User: What surface does this 63-residue minibinder cover on its target, a tetratricopeptide repeat protein from Rotaria magnacalcarata?

Target: MEDWSSELPFYKKSLEIALKCYPSDHYNLSKLYSSVATMYQTLEDYSSGLPFHEKALEILQKIKPSNNAELFAAYIHISGIYFKLGEDSTGMLFVERVIELQPESLPEDHPFQILRQHFASLREKS

Starting binder: MSRKKRERKRRRKREALRRLSAYISSLADKYDLDDPDDLGEFLEEFAQAILAFIEEEEEIEEE

A model of the two together, with the target as the first chain:
Amino acid sequence: MEDWSSELPFYKKSLEIALKCYPSDHYNLSKLYSSVATMYQTLEDYSSGLPFHEKALEILQKIKPSNNAELFAAYIHISGIYFKLGEDSTGMLFVERVIELQPESLPEDHPFQILRQHFASLREKS
Amino acid sequence: MSRKKRERKRRRKREALRRLSAYISSLADKYDLDDPDDLGEFLEEFAQAILAFIEEEEEIEEE
């Protein structure tokens, strides 16, 4: 079950077809971009996958706020990739974006408040 | 739809969120978050857990 490299061409072909069939801000297109990006992560090819994650994020940013958690998951995912690539400052910017976009009414035990607490001290060091 | 059914759905969603928070806390303990490679792994697993939580919320709502 480690034949992810053979599945990547099918997902990329699906994306090429979808680009011709959907408007550029269609949610299904964001899911296909994310699928391709995930395939590259499975291959540990973070550099190739990153543009696909960023395209998915661009689409999610245009979608109405009812998908805020998915948008935040995309930011967090991209930040993790940047840290793995040694681009620590860029990774921090993506984490900070998640923290800045949180509603102030979130409970203190919410997962994003845990993220805020941890990264506040790292922000002070940079 | 009955008020009790809507209240049960809200309780289940809150329970799912509580489980997510506990899982994220355990991930933070598992990794050395001062190490960029570990931090990257932590953030990736965090993102995947959020997506799974979203899917669970949708399943509860479609009940």

Model: The site is a mostly helical face with hydrophobic, polar and charged side chains. All structures and binding effects here come from computation, not measurement. The starting binder has no dependable pose.

User: Binder F46, in helix 2, therefore has no established contacts. Does F46L make a better binder?

Model: Yes, a better one by prediction, and it becomes the parent sequence. L46 packs against target I76 and L115. Leucine may fit between them more easily than a rigid ring.

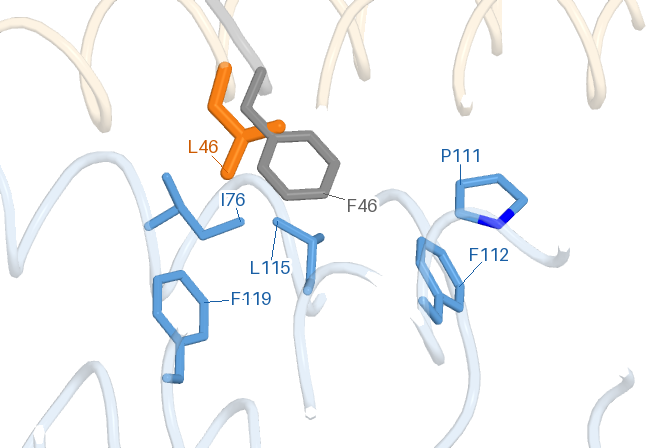
F46L near target I76 and L115, with the old side chain gray, the new one orange and target residues blue. In every panel, a dashed line is a polar contact in that particular model; the text counts only contacts that most of the models share.

User: L20 in helix 1 rests on target P111, and L51 in helix 2 on target A73. Does L20G+L51G undermine the parent sequence?

Model: Yes, predicted binding weakens, and the pose becomes uncertain. Glycines remove packing surface and can loosen helices, though either mutation could be responsible.

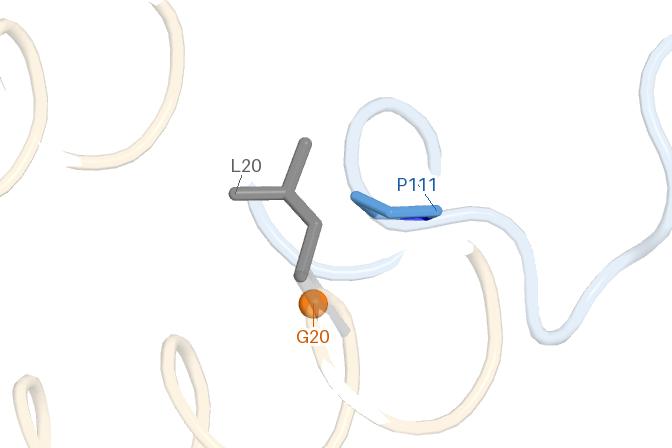
L20G beside target P111.

User: In helix 2, E44 touches target Q41 and forms a salt bridge with K84, while I54 packs against target A69 and E70. Say we engineer in E44A+I54L: gain, loss or no real change?

Model: A predicted loss, with no reliable pose. Alanine cannot keep the salt bridge, and leucine's different branching may also matter.

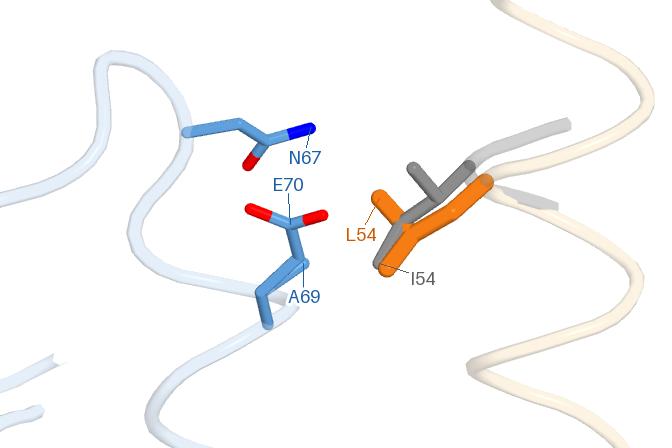
I54L near target N67, A69 and E70.

User: G40 in helix 2 just grazes target G80, F83 and K84. Is G40W likely to strengthen binding?

Model: No, it is expected to weaken it greatly. No convincing pose remains, perhaps because the helix lies too close to the target for tryptophan to fit.

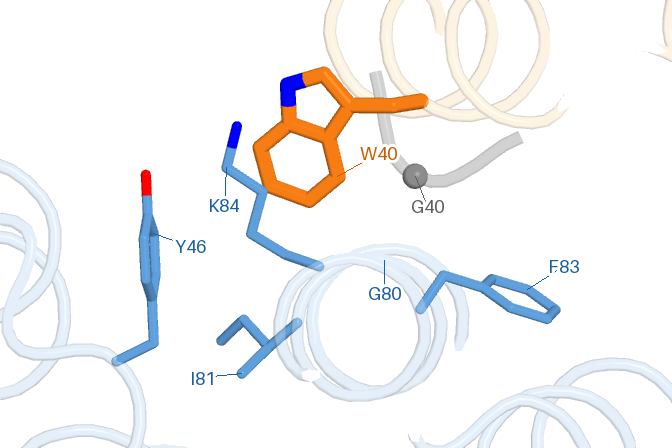
G40W near target G80, F83 and K84.

User: In helix 1, R14 has no steady contact, while S21 touches target P111 and hydrogen-bonds to the backbone of D109. Is binding better after R14F+S21N, or not?

Model: Not better: it is computed to be worse, with an unresolved pose. Asparagine might disturb serine's hydrogen bond, but the contacts say nothing about R14F.

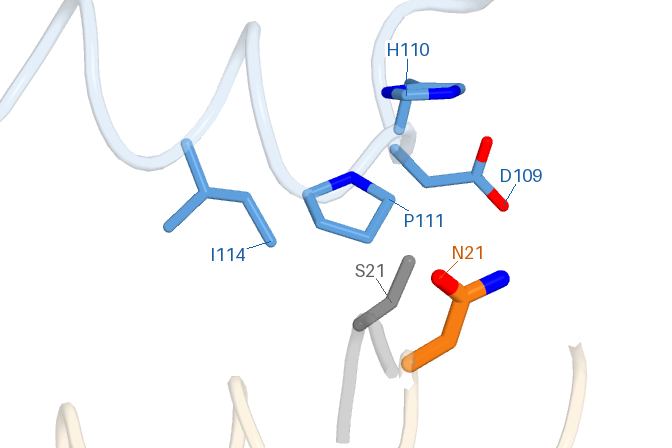
S21N near target D109 and P111.

User: L43 in helix 2 nestles among target I76, S79, G80, F83 and F119. Is the L43R mutant a better binder?

Model: No, it is predicted to be poorer and has no clear pose. Burying a charge in this largely hydrophobic pocket is probably costly.

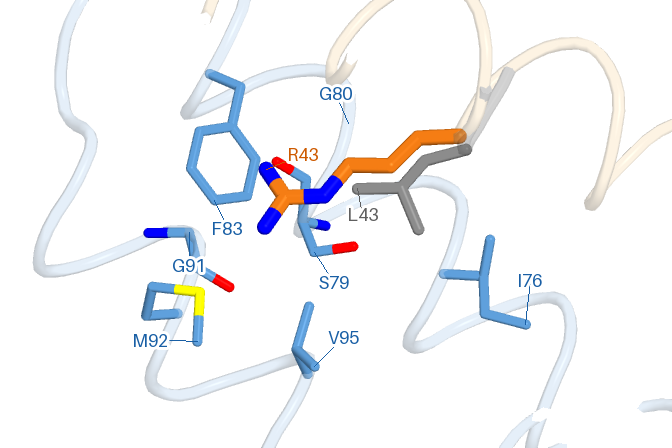
L43R laid onto the parent sequence's pose, near target I76, S79, G80 and F83.

User: L20 contacts target P111, and I50 in helix 2 contacts target A73. Does L20V+I50F undercut what already works?

Model: Yes, severely in the prediction, and the pose is uncertain. Valine may fall short of P111, or phenylalanine may crowd A73.

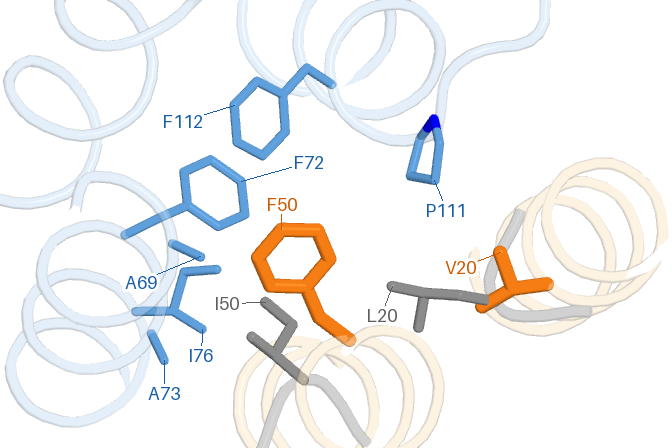
L20V+I50F near target A73 and P111.

User: Suppose L43W replaces that leucine in the pocket by target I76 and F83. Gain, loss or little change?

Model: A large predicted loss, without a dependable pose. Tryptophan is hydrophobic but probably too bulky.

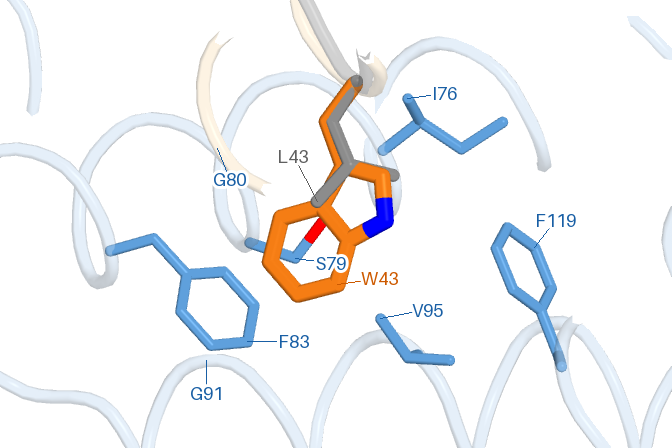
L43W laid onto the parent sequence's pose, near target I76, F83 and F119.

User: A47 in helix 2 packs against target I76 and H77. Is A47G likely to strengthen binding?

Model: Yes, greatly according to the prediction, making this the parent sequence. The G47 backbone hydrogen-bonds to target H77. Further along, binder E58 gains a hydrogen bond to target Y27 and a salt bridge with K31, though it also approaches the like-charged E70. Removing the methyl group plausibly lets the helix settle closer.

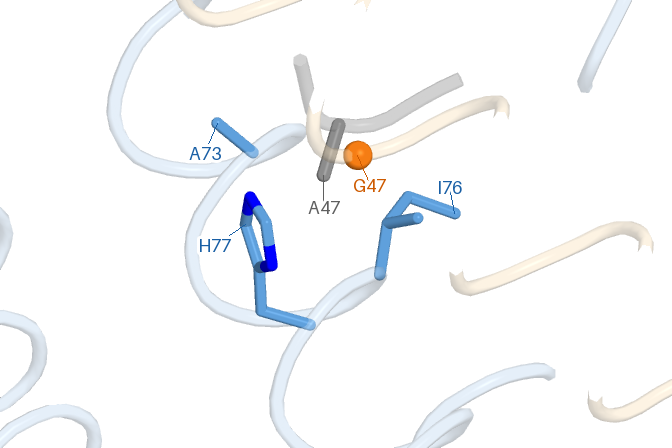
A47G near target A73, I76 and H77.

User: L43 still fills its pocket, and E44 now hydrogen-bonds to target Y46 while packing and pairing with K84. Is binding better after L43V+E44D?

Model: No, it is modelled as far worse, with no trustworthy pose. Both side chains shorten, which could underfill the pocket, strain the polar contacts, or both.

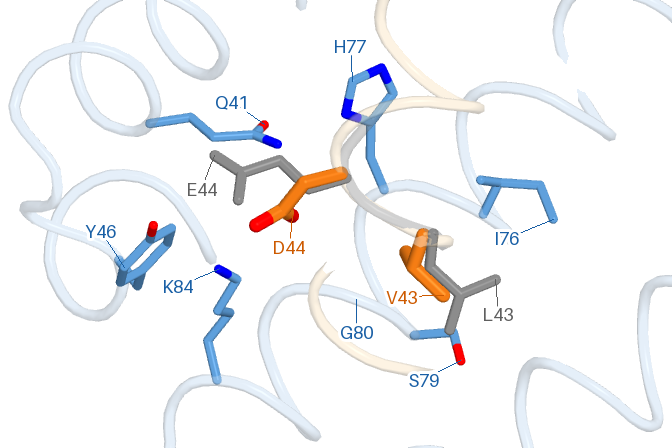
L43V+E44D laid onto the parent sequence's pose, near target Y46, I76 and K84.

User: G47 bonds to target H77, while E55 in the same helix has no lasting contact. Does G47A+E55D give a better binder?

Model: No, a much poorer one by prediction. A47 packs against target I76 and H77 in place of the backbone bond, and D55 still has no steady partner. Binder E58 loses its bond to target Y27 and moves away from E70, while binder E44 gains a hydrogen bond to target Q41. The returning methyl group is the likelier cause, since removing it alone helps so much.

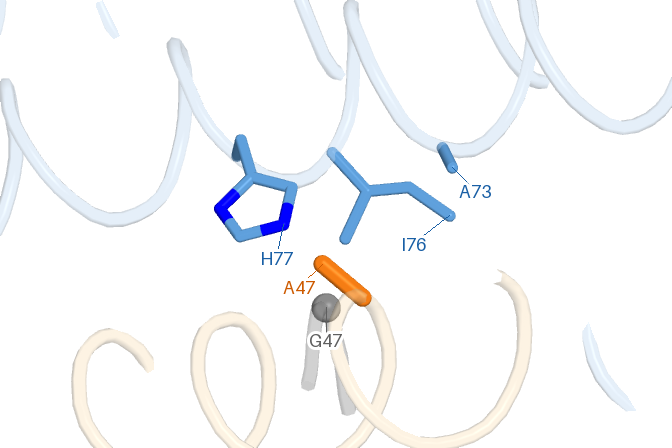
G47A near target A73, I76 and H77.

User: In helix 1, L20 touches target P111, and I24 touches P111 and L115. Does L20A+I24L undermine the parent sequence?

Model: Yes, predicted binding falls sharply and the pose is unclear. Shrinking one side chain and reshaping its neighbor may spoil the fit around P111.

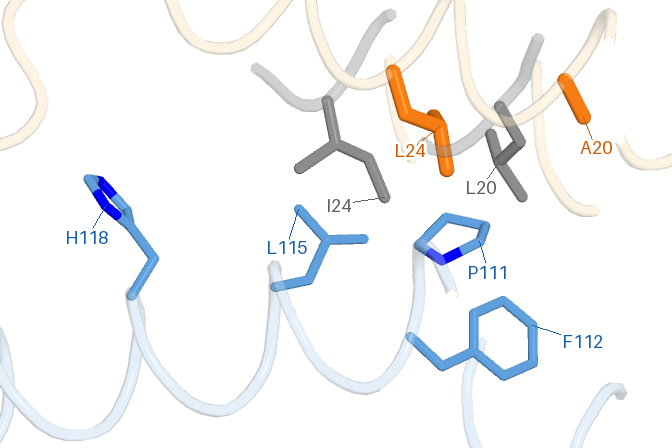
L20A+I24L near target P111 and L115.

User: E58, late in helix 2, hydrogen-bonds to target Y27 and pairs with K31, but lies near E70. Say we introduce E58K: gain, loss or neither?

Model: A computed loss. K58 keeps the bond to Y27 and forms a salt bridge with E70, but now faces the positive K31. Pairing with K31 appears to be the more valuable option.

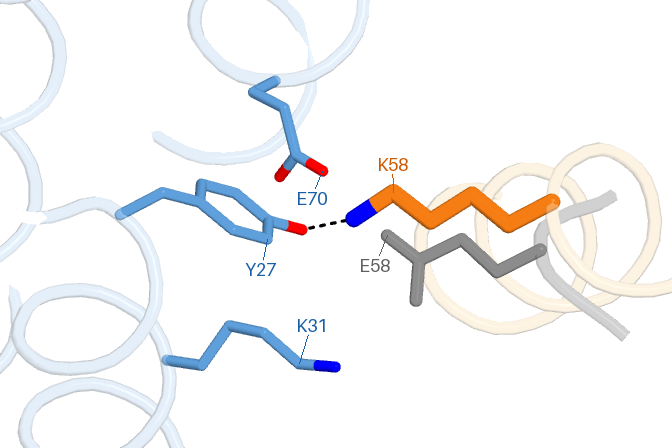
E58K among target Y27, K31 and E70.

User: G40 skims target G80, F83 and K84, and E57 in the same helix brushes target N67. Is G40K+E57I likely to strengthen binding?

Model: No, it is predicted to weaken it greatly, leaving no firm pose. Lysine may crowd the same spot as tryptophan and repel K84, although E57I could contribute.

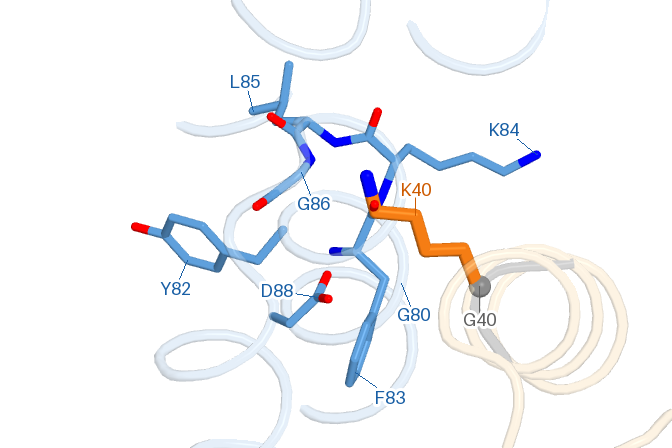
G40K laid onto the parent sequence's pose, near target G80, F83 and K84.

User: D34, in the binder's loop, hardly reaches target L122 and K125, and L43 occupies the pocket beside target F83. Is binding better after D34E+L43F?

Model: No, the prediction is far worse. E34 packs against target K125 and forms a salt bridge with it. F43 keeps leucine's contacts and reaches target V95, but binder F42 loses target L115. The larger ring may disturb the neighboring packing.

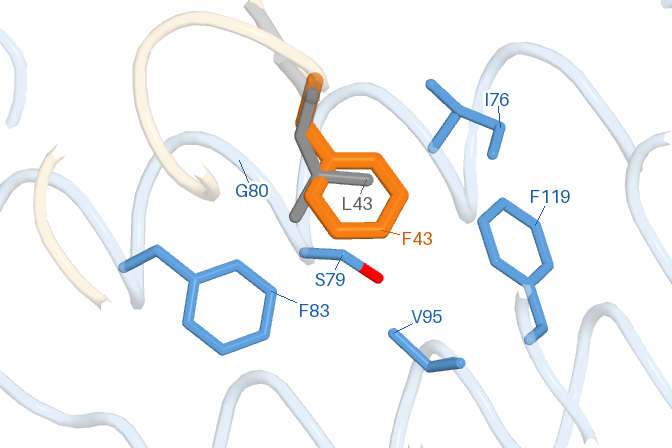
L43F near target I76, F83, V95 and F119.

User: D34 has only those faint contacts, and D37 in helix 2 has no steady partner. Is the D34E+D37R mutant a better binder?

Model: Yes, it is predicted to be better and becomes the parent sequence. E34 again pairs with target K125, while R37 forms a salt bridge with target D88 and hydrogen-bonds to the backbone of F83. Both longer side chains reach opposite charges, so either may help. This also points to L43F as the previous mutant's problem.

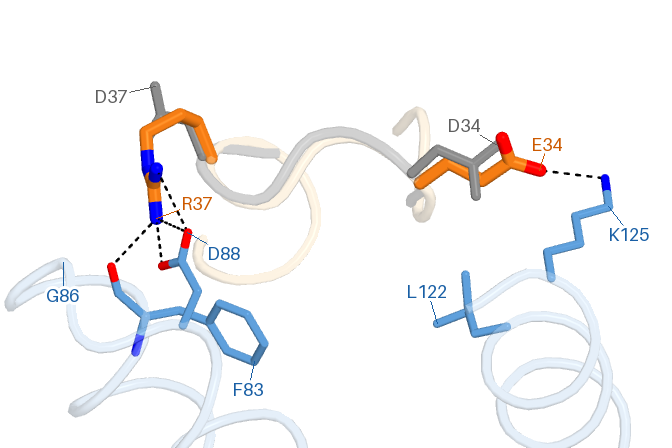
D34E+D37R near target F83, D88 and K125.

User: A28 in helix 1 touches target H118, and L51 packs against target A73 and H77. Does A28L+L51D undermine that interface?

Model: No, it builds on it: predicted binding improves, and both mutations stay. L28 packs against H118, D51 touches and hydrogen-bonds to H77, and binder I50 gains target F72. Meanwhile, binder L20 and I24 lose target P111, and S21 loses its bond to target D109. The new hydrogen bond or the larger leucine may outweigh those losses, but their shares are unknown.

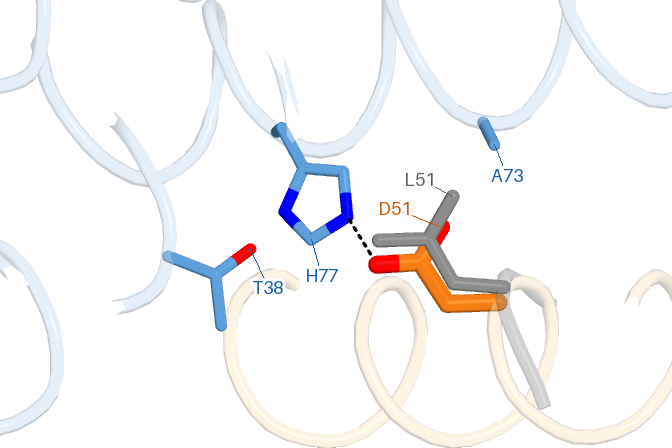
L51D near target T38, A73 and H77.

User: Which sequence is best overall, and what does this target want?

Model: The best carries A28L+D34E+D37R+F46L+A47G+L51D. It has a confidently modelled interface and is predicted to bind far better than the start.

Final binder: MSRKKRERKRRRKREALRRLSAYISSLLDKYDLEDPRDLGEFLEELGQAIDAFIEEEEEIEEE

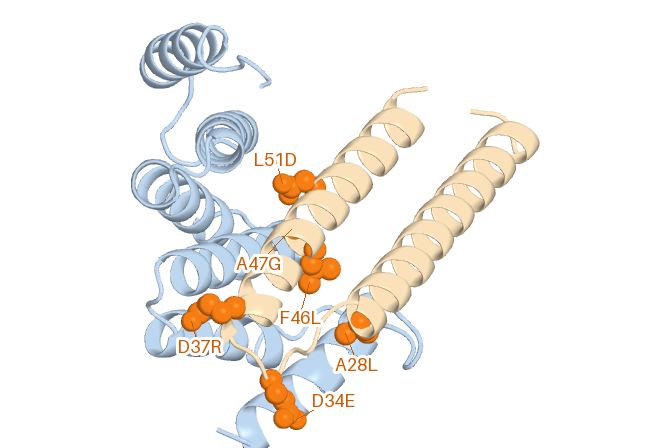
The final complex, with the target pale blue, the binder pale orange and side chains that differ from the start as orange spheres.

The predictions favor a closely fitted hydrophobic center on helix 2: binder L43 in the pocket by target I76, F83 and F119, and binder L46 against target I76 and L115. Binder F42, I50 and I54 extend that surface, with I24 and L28 contributing from helix 1. Glycine suits binder positions 40 and 47, where the helix seems to need room to approach.

Around this center, they favor complementary polar side chains: binder E34 with target K125, R37 with D88, E44 with K84, D51 with H77, and E58 with Y27 and K31. Several of these are supported only by paired mutations.

They argue against bulk at binder position 40, alanine at 47, lysine at 58, and arginine or tryptophan at 43. Valine and phenylalanine at 43 also look unfavorable, though each appears only alongside another mutation.